Client: The target is a DinB-like domain-containing protein from Rhodococcus.

Target sequence, possibly a single domain: MPSDTLPLAARTLLKQLHLVWLFTEQHVLPRIDKTAVHWEPSSNCVGVRRVDGRLAADWPDETAEVLPEPTIAWLLWHIEWWWTNTVAVCSGGTAVGPDAYEWSGSTDRIRTLRTEWAALLETADIEKTIVGLMPEPTPLWEVAGWVNFELAKNVSEISQVLTRKANTPG

Starting nanobody, numbered sequentially along the chain: EVQLVESGGGLVQAGGSLRLFCAASGFTLSNYAIAWLRQAPGKRREWVALINKKGKAWYADSVKDRFTISRDNAKNTVSLQMNSLKPEDTAIYFCARIKGLPMALWGQGTQVTVSS

Co-folded model of the target and the binder:
């Protein structure tokens, strides 16, 4: 997959992305269907709702002692939002807030983001400094490590919601 | 309840100064890095300054040596002192709480207008 002429950091990050994506593509995305997307694991959830013709994501109350559980729709929106922002900032663009990002309503945008992210890691100066994503100016190789980790975490969360739904009577 | 509020914007002559404030409610700013960003009409939002939890600051090249970001943890605020203002500094200025990937919390912004 990664070119042998790439810096070791970029090759490593691309291999990590590939492994996370195999899990995502083989074990998570095919299991998502219309009965699961908005399924609520409990009475304390965050999801995505249509408001005035627009898909709007709930924002969790950060001061709550018990954080709400996300629906699969919320997690898909969340991945799209932060990954779109990450690709934009790493490419010299700007981030948008969560209230300004409308969920695509499907998994197609996440597949596109994976392609854009891989292309960025293959072509960018992996040592360039990124500002606005981490608490300090941070080289791209370190940012990318956090990005691939966040993807793995979020797709694993989707997998757990799917498993829980399958094991819930009714 | 959990929010950031910017203040201190206004109209100022070129060469003048303004001080912006970012105030937090519902959480403690000292636990987070804080950034100032700005968005001029028709332009993309750009990073201006960043201050980490320990008070170390970084600046965009366009504002370096003219702007100073600082934090006052006792008042739960971060400020941006803007000196030697130019018409190209005209923008809505936002503060953002940086929590790491992927989250940022934004304020509503405060308008700064620099007349020639």
């Amino acid at each position: 997959m990664p070119s042998d002429t790439l810096p070791l950091a970029a090759r490593t990050l691309l291999k990590q992305l590939h492994l996370v994506w195999l899990f995502t593509e083989q074990h998570v995305l095919p299991r998502i269907d219309k009965t699961a997307v908005h399924w609520e694991p409990s009475s304390n959830c965050v999801g995505v709702r249509r408001v005035d013709g627009r898909l709007a994501a709930d924002w969790p109350d950060e001061t709550a002692e018990v954080l709400p559980e996300p629906t699969i729709a919320w997690l898909l929106w969340h991945i799209e939002w932060w990954w779109t922002n990450t690709v934009a900032v790493c490419s010299g663009g700007t981030a948008v807030g969560p209230d300004a990002y409308e969920w695509s309503g499907s998994t197609d945008r996440i597949r596109t983001l994976r392609t854009e992210w891989a292309a960025l890691l293959e072509t960018a100066d992996i040592e360039k400094t990124i500002v606005g994503l981490m608490p300090e100016p941070t080289p791209l190789w370190e940012v990318a490590g956090w990005v691939n980790f966040e993807l793995a975490k979020n797709v694993s969360e989707i997998s757990q919601v799917l498993t829980r739904k399958a094991n819930t009577p009714g | 309840e959990v929010q950031l509020v910017e203040s201190g914007g206004g109209l100022v002559q070129a060469g003048g100064s303004l001080r912006l404030f970012c105030a937090a409610s519902g959480f403690t700013l000292s636990n987070y890095a804080i950034a100032w960003l700005r968005q001029a009409p028709g332009k993309r939002r750009e990073w201006v300054a960043l201050i980490n939890k320990k008070g170390k600051a970084w600046y965009a090249d366009s504002v370096k040596d003219r702007f100073t970001i600082s934090r006052d943890n006792a008042k739960n605020t971060v400020s941006l002192q803007m000196n030697s203002l130019k018409p190209e500094d005209t923008a809505i200025y936002f503060c953002a709480r940086i929590k790491g990937l992927p989250m940022a919390l934004w304020g509503q912004g405060t308008q700064v207008t620099v007349s020639s």

Consultant: The structures are computed models, so every effect on binding is a prediction rather than a measurement.

Client: The first trial changes L to D at position 50, in the binder's CDR2. What happens?

Consultant: The predicted effect is strongly negative. L50 rests against E136 and P137 in a target loop, whereas the aspartate variant cannot be placed reliably. A likely reason is that the mutation removes a nonpolar surface from beside the proline and brings a negative charge close to the glutamate. The starting design remains the template, the design on which the next mutation is made.

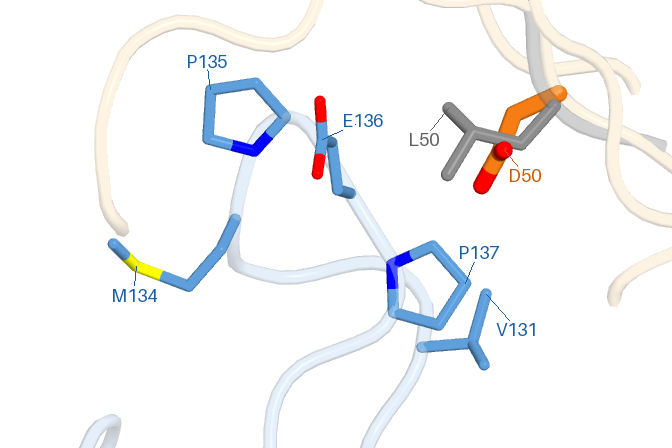
L to D at position 50, overlaid on the earlier design's pose, with the old side chain gray, the new one orange and target residues, including E136 and P137, blue. The close-ups each come from a single predicted structure, whose polar contacts are dashed; the text counts only contacts that most of the models share.

Client: What about W to H at position 58, also in CDR2?

Consultant: The modelled interaction gets weaker, and the template keeps W58. Tryptophan lies against the target's E136 and P137, and with histidine the binding arrangement becomes uncertain. Broad aromatic rings stack well on proline, so the smaller, more polar ring probably covers this patch less effectively.

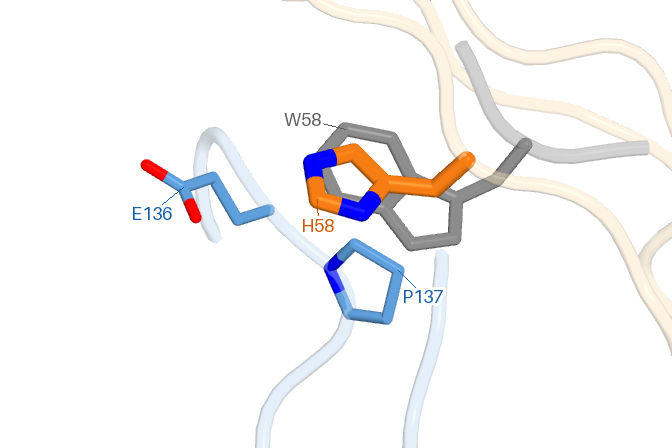
W to H at position 58, with target residues E136 and P137.

Client: How does F to N at position 27, in CDR1, fare?

Consultant: It is expected to enhance affinity, and N27 enters the template. The phenylalanine has no consistent contact with the target, while the asparagine just grazes the loop residue E62. Elsewhere, the binder's I98 loses its contact with the target's P135. A small polar amide may suit an acidic neighbour better than a hydrophobic ring does, but such a faint contact does not fully explain the gain.

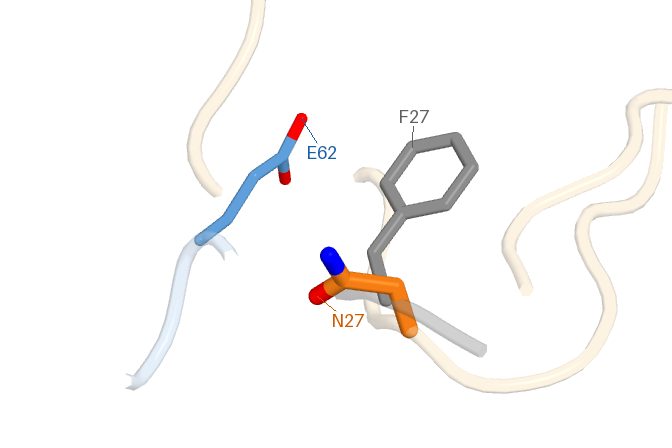
F to N at position 27 and target E62, with the old binder superimposed on the new pose.

Client: And Y to D at position 32, in the same loop?

Consultant: The predicted effect is about neutral, so Y32 stays. The tyrosine only brushes the target's E62, and the aspartate makes no lasting contact. Little seems to depend on that touch in this template.

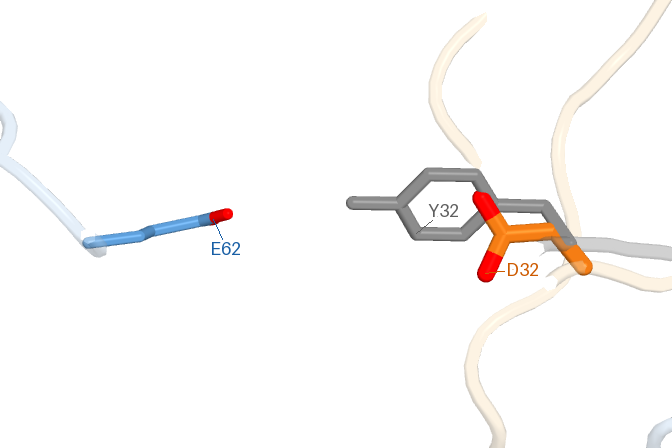
Y to D at position 32, shown with target E62.

Client: What does W to Y at position 58, in CDR2, do?

Consultant: The modelled interaction gets much weaker, and the mutation is dropped. In place of tryptophan's contacts with the target's E136 and P137, there is no dependable docking arrangement. Since histidine also falls short, an aromatic ring alone appears insufficient, and the size and shape of the indole probably matter.

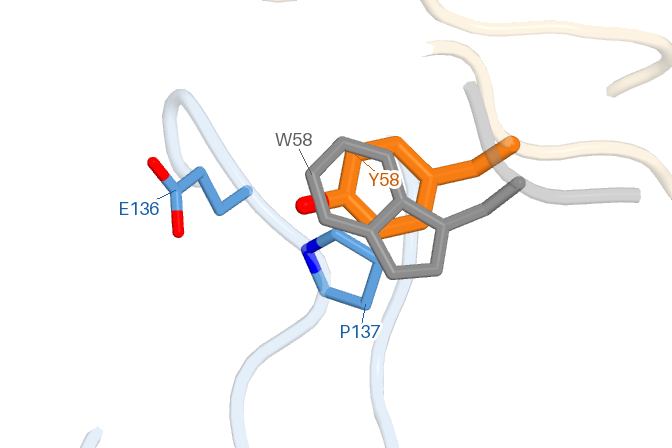
W to Y at position 58, alongside target E136 and P137.

Client: In CDR3, what comes of A to G at position 104?

Consultant: Predicted affinity is essentially unchanged, and the template retains alanine. A104 lightly touches the target's W81, G97 and P98. Glycine keeps the faint contacts with W81 and P98, while the binder's M103 gains one with the target's L133. The methyl group seems to contribute little here.

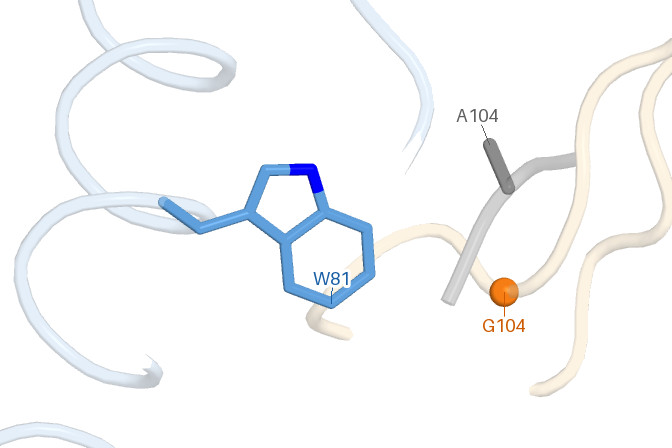
A to G at position 104, with target W81.

Client: The next trial is N to R at position 52, in CDR2. What is the result?

Consultant: It is expected to reduce affinity sharply, so N52 is kept. The asparagine forms a hydrogen bond to the target's E136, and the arginine variant has no trustworthy placement. Arginine can look attractive beside a glutamate, but it is far longer than asparagine and may not fit where the short amide makes its bond.

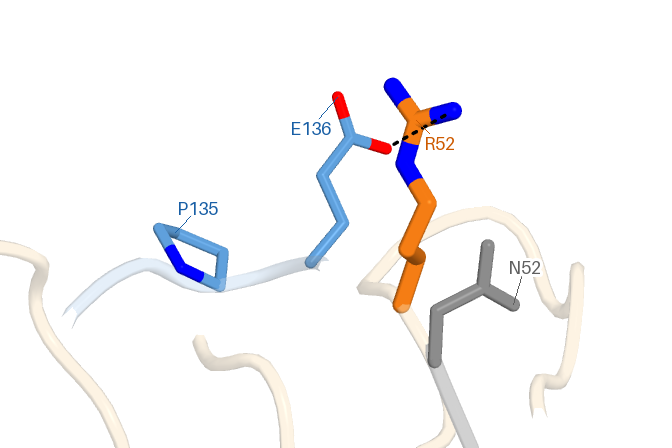
N to R at position 52, with target P135 and E136.

Client: What about G to H at position 100, in CDR3?

Consultant: The predicted effect is positive, and H100 is carried forward. Glycine only skims the target's L133 and W146, whereas histidine settles against M134 in the loop and W146 on a helix. The binder's neighbouring L101 also gains a backbone-to-backbone hydrogen bond with the target's L133. The ring plausibly fills space that glycine leaves empty and helps align CDR3 with the target loop.

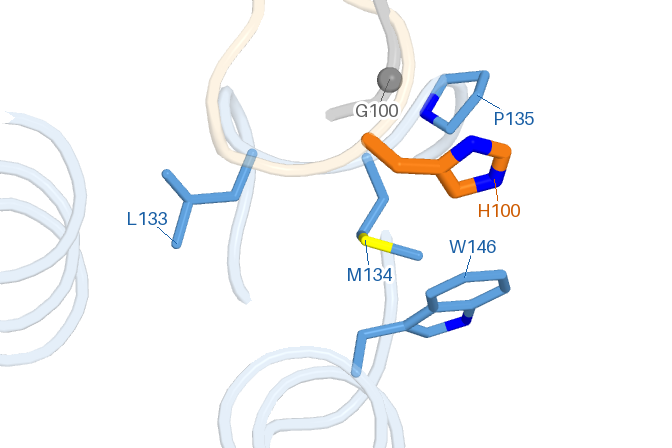
G to H at position 100, among target L133, M134, P135 and W146.

Client: How does L to I at position 50, in CDR2, compare with that template?

Consultant: The modelled interaction gets weaker, so leucine stays. Both side chains meet the target's E136 and P137, and the variant even adds a hydrogen bond from the binder's W106 to the backbone of the target's A95. These contacts do not explain the loss, although isoleucine's branching near the backbone may fit less comfortably.

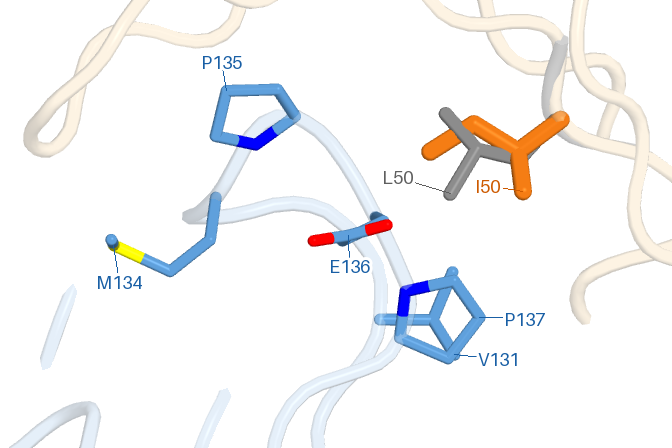
L to I at position 50, with target V131 and M134 through P137.

Client: And K to G at position 99, in CDR3?

Consultant: A large drop in affinity is predicted, and the template is unchanged. Lysine makes glancing contacts with the target's L133, M134 and P135, of which glycine retains only L133. That seems too little to account for the effect. Glycine may also make CDR3 more flexible, leaving its neighbours less well positioned.

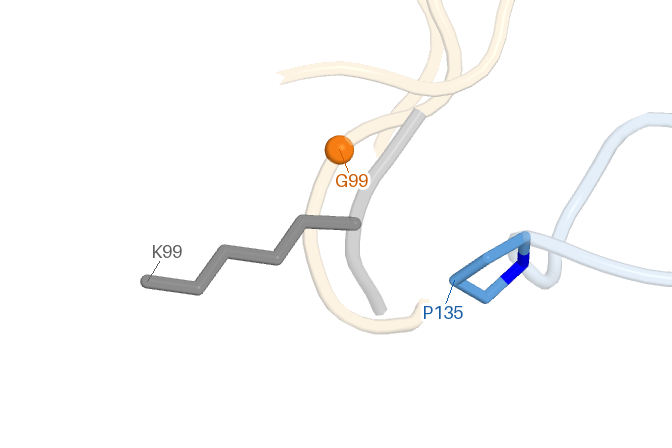
K to G at position 99, shown with target P135.

Client: Next door in CDR3, what follows from I to F at position 98?

Consultant: The predicted effect is negative, so I98 remains. Isoleucine lies along the target's G132, L133 and M134, but phenylalanine keeps only G132. The binder's framework residue R44 also loses contact with the target's G92. The flat, rigid ring may follow the loop poorly and shift the binder despite being hydrophobic.

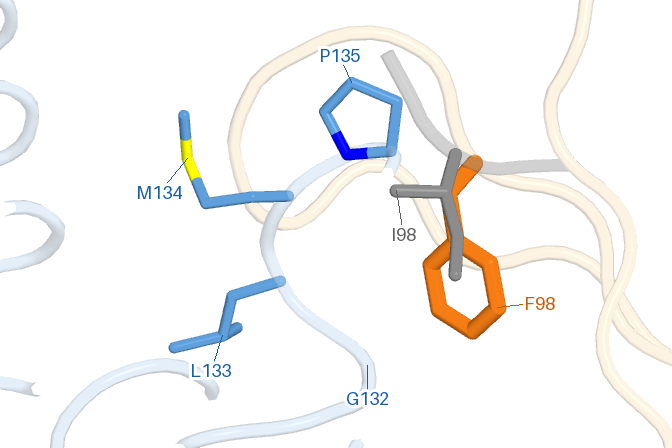
I to F at position 98, with target G132 through P135.

Client: What happens with A to G at position 33, in CDR1?

Consultant: This mutation is expected to reduce affinity and is not adopted. Alanine's methyl group sits against the target's P135, which glycine scarcely reaches. The contact between the binder's R44 and the target's G92 disappears here too. Even a methyl group appears to provide useful nonpolar contact with the proline.

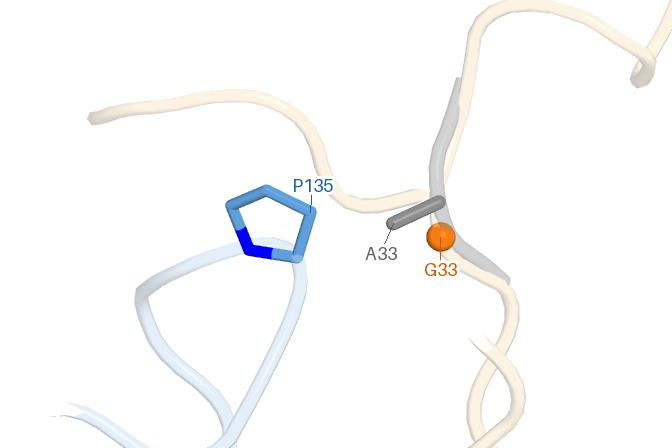
A to G at position 33, with target P135.

Client: How about Y to W at position 32, also in CDR1?

Consultant: The modelled interaction gets weaker, and tyrosine is retained. Either ring makes only marginal contact with the target's E62, so the contacts offer no clear cause. Given that aspartate is tolerated in an earlier template, extra bulk may be more troublesome here than losing the ring.

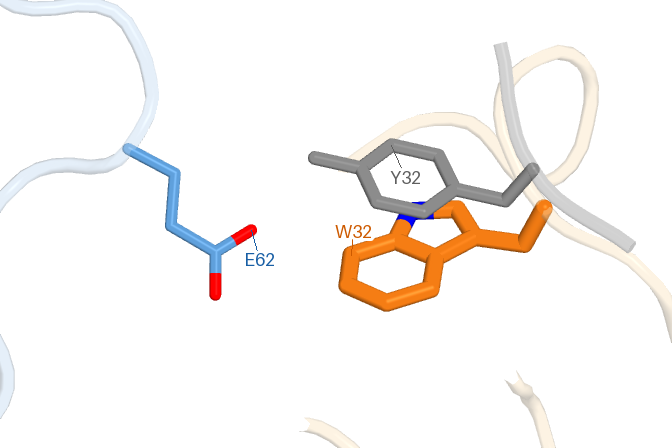
Y to W at position 32, alongside target E62.

Client: What does A to V at position 33, in CDR1, give?

Consultant: The predicted effect is strongly negative, leaving A33 in the template. Alanine nestles against the target's P135, but with valine the model finds no convincing way to seat the binder. Together with the glycine result, this suggests a snug space with room for a methyl group and little more.

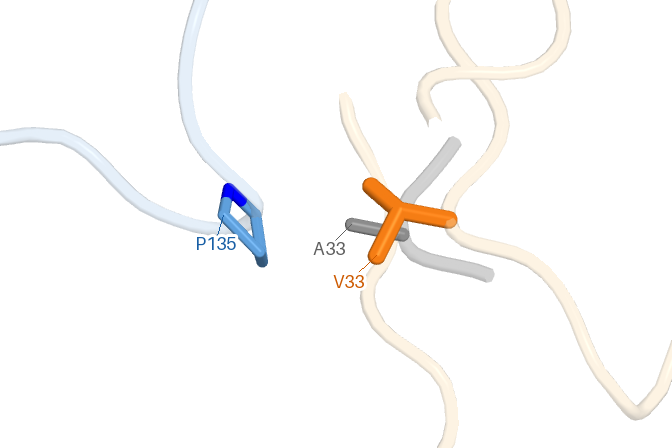
A to V at position 33, shown with target P135.

Client: What is the effect of P to E at position 102, in CDR3?

Consultant: The modelled interaction gets much stronger, and E102 joins the template. Proline contacts W82 and E150 on the target's helices. Glutamate instead forms a hydrogen bond to the target's H78 and lies against W81, although it sits near the like charge of E150.

Nearby contacts change too. The binder's M103 gains the target's G132, its L105 gains V96, and its W106 exchanges A95 for W59. Removing proline's backbone constraint may let CDR3 settle differently, and that, with the new hydrogen bond, could outweigh the repulsion. This trial cannot separate those contributions.

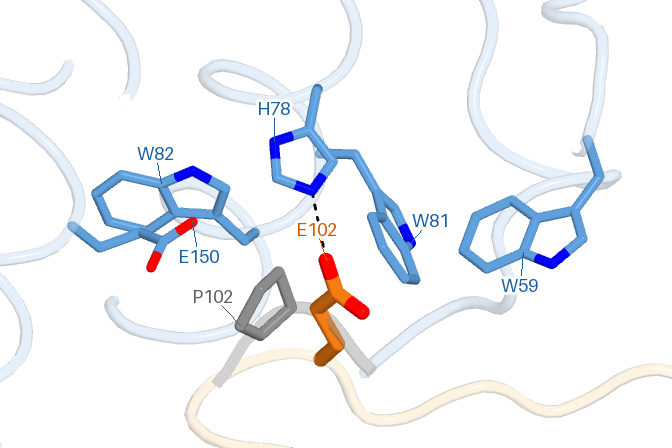
P to E at position 102, with target W59, H78, W81, W82 and E150.

Client: And A to L at position 33, in CDR1?

Consultant: Affinity is expected to fall steeply, so alanine stays. Its contact with the target's P135 gives way to a complex with no well-defined arrangement. Like valine, leucine probably crowds the proline, so its greater hydrophobicity brings no benefit.

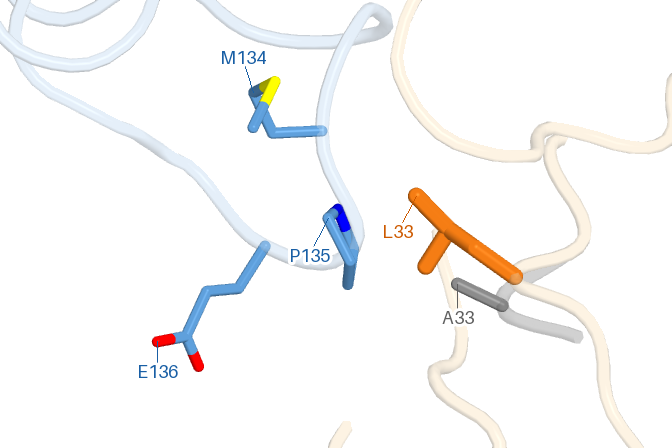
A to L at position 33, with target M134, P135 and E136.

Client: What about I to K at position 98, in CDR3?

Consultant: The predicted effect is strongly negative, and the template keeps I98. Isoleucine fits along the target's G132, L133 and M134, while the lysine variant cannot be positioned with confidence. Burying a charge against this nonpolar stretch is probably costly. With phenylalanine also unfavourable, the site seems to select for both shape and hydrophobicity.

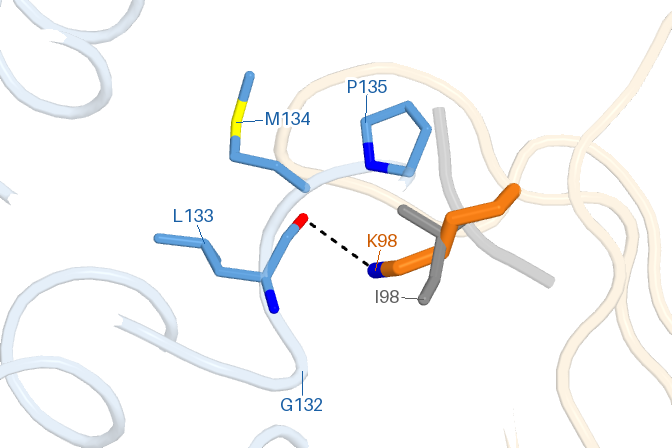
I to K at position 98, alongside target G132 through P135.

Client: Which design comes out best overall?

Consultant: It is the template carrying F to N at position 27, G to H at position 100 and P to E at position 102. Its predicted interaction is much stronger than the starting design's, and its interface is modelled with confidence.

Final sequence: EVQLVESGGGLVQAGGSLRLFCAASGNTLSNYAIAWLRQAPGKRREWVALINKKGKAWYADSVKDRFTISRDNAKNTVSLQMNSLKPEDTAIYFCARIKHLEMALWGQGTQVTVSS

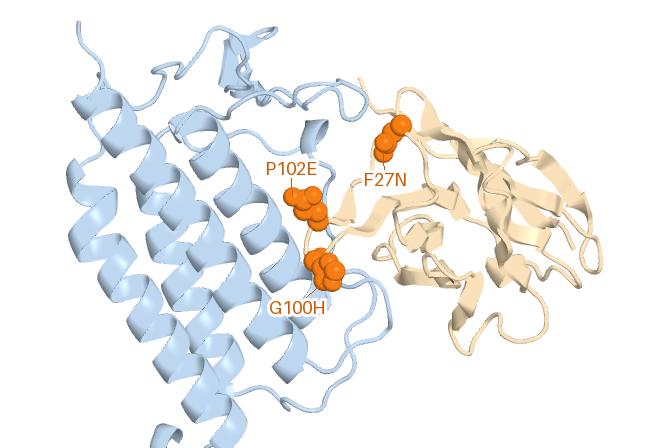
The whole final complex, with the target pale blue, the binder pale orange and the side chains that differ from the start as orange spheres.

Client: What does this target want from a binder?

Consultant: The predictions favor a close fit along the target loop from V131 to P137. On the binder, that means a small alanine at position 33 against P135, leucine at 50 and tryptophan at 58 against E136 and P137, and a short hydrogen-bonding amide at 52 for E136.

In CDR3, they favor a branched hydrophobic side chain at 98, histidine at 100 against the target's M134 and W146, and glutamate at 102 reaching its H78 and W81. Lysine is preferred to glycine at 99, despite its light contacts. In CDR1, asparagine is preferred to phenylalanine at 27, and Y32 forms a hydrogen bond to the target's E62 in the final model.

Other contacts look useful but are not tested by mutation. The binder's L101 lies among the target's W82, W146, V147 and E150, its R97 forms a salt bridge with E62, and its framework residues R44, R45, W47 and W106 extend the interface.

The predictions argue against charged replacements at binder positions 50, 52 and 98, smaller rings at 58, extra bulk at 32, 33 and 98, and glycine at 33 or 99. Along the target loop, they favor matching shape so closely that even exchanging leucine for isoleucine at 50 is expected to reduce affinity.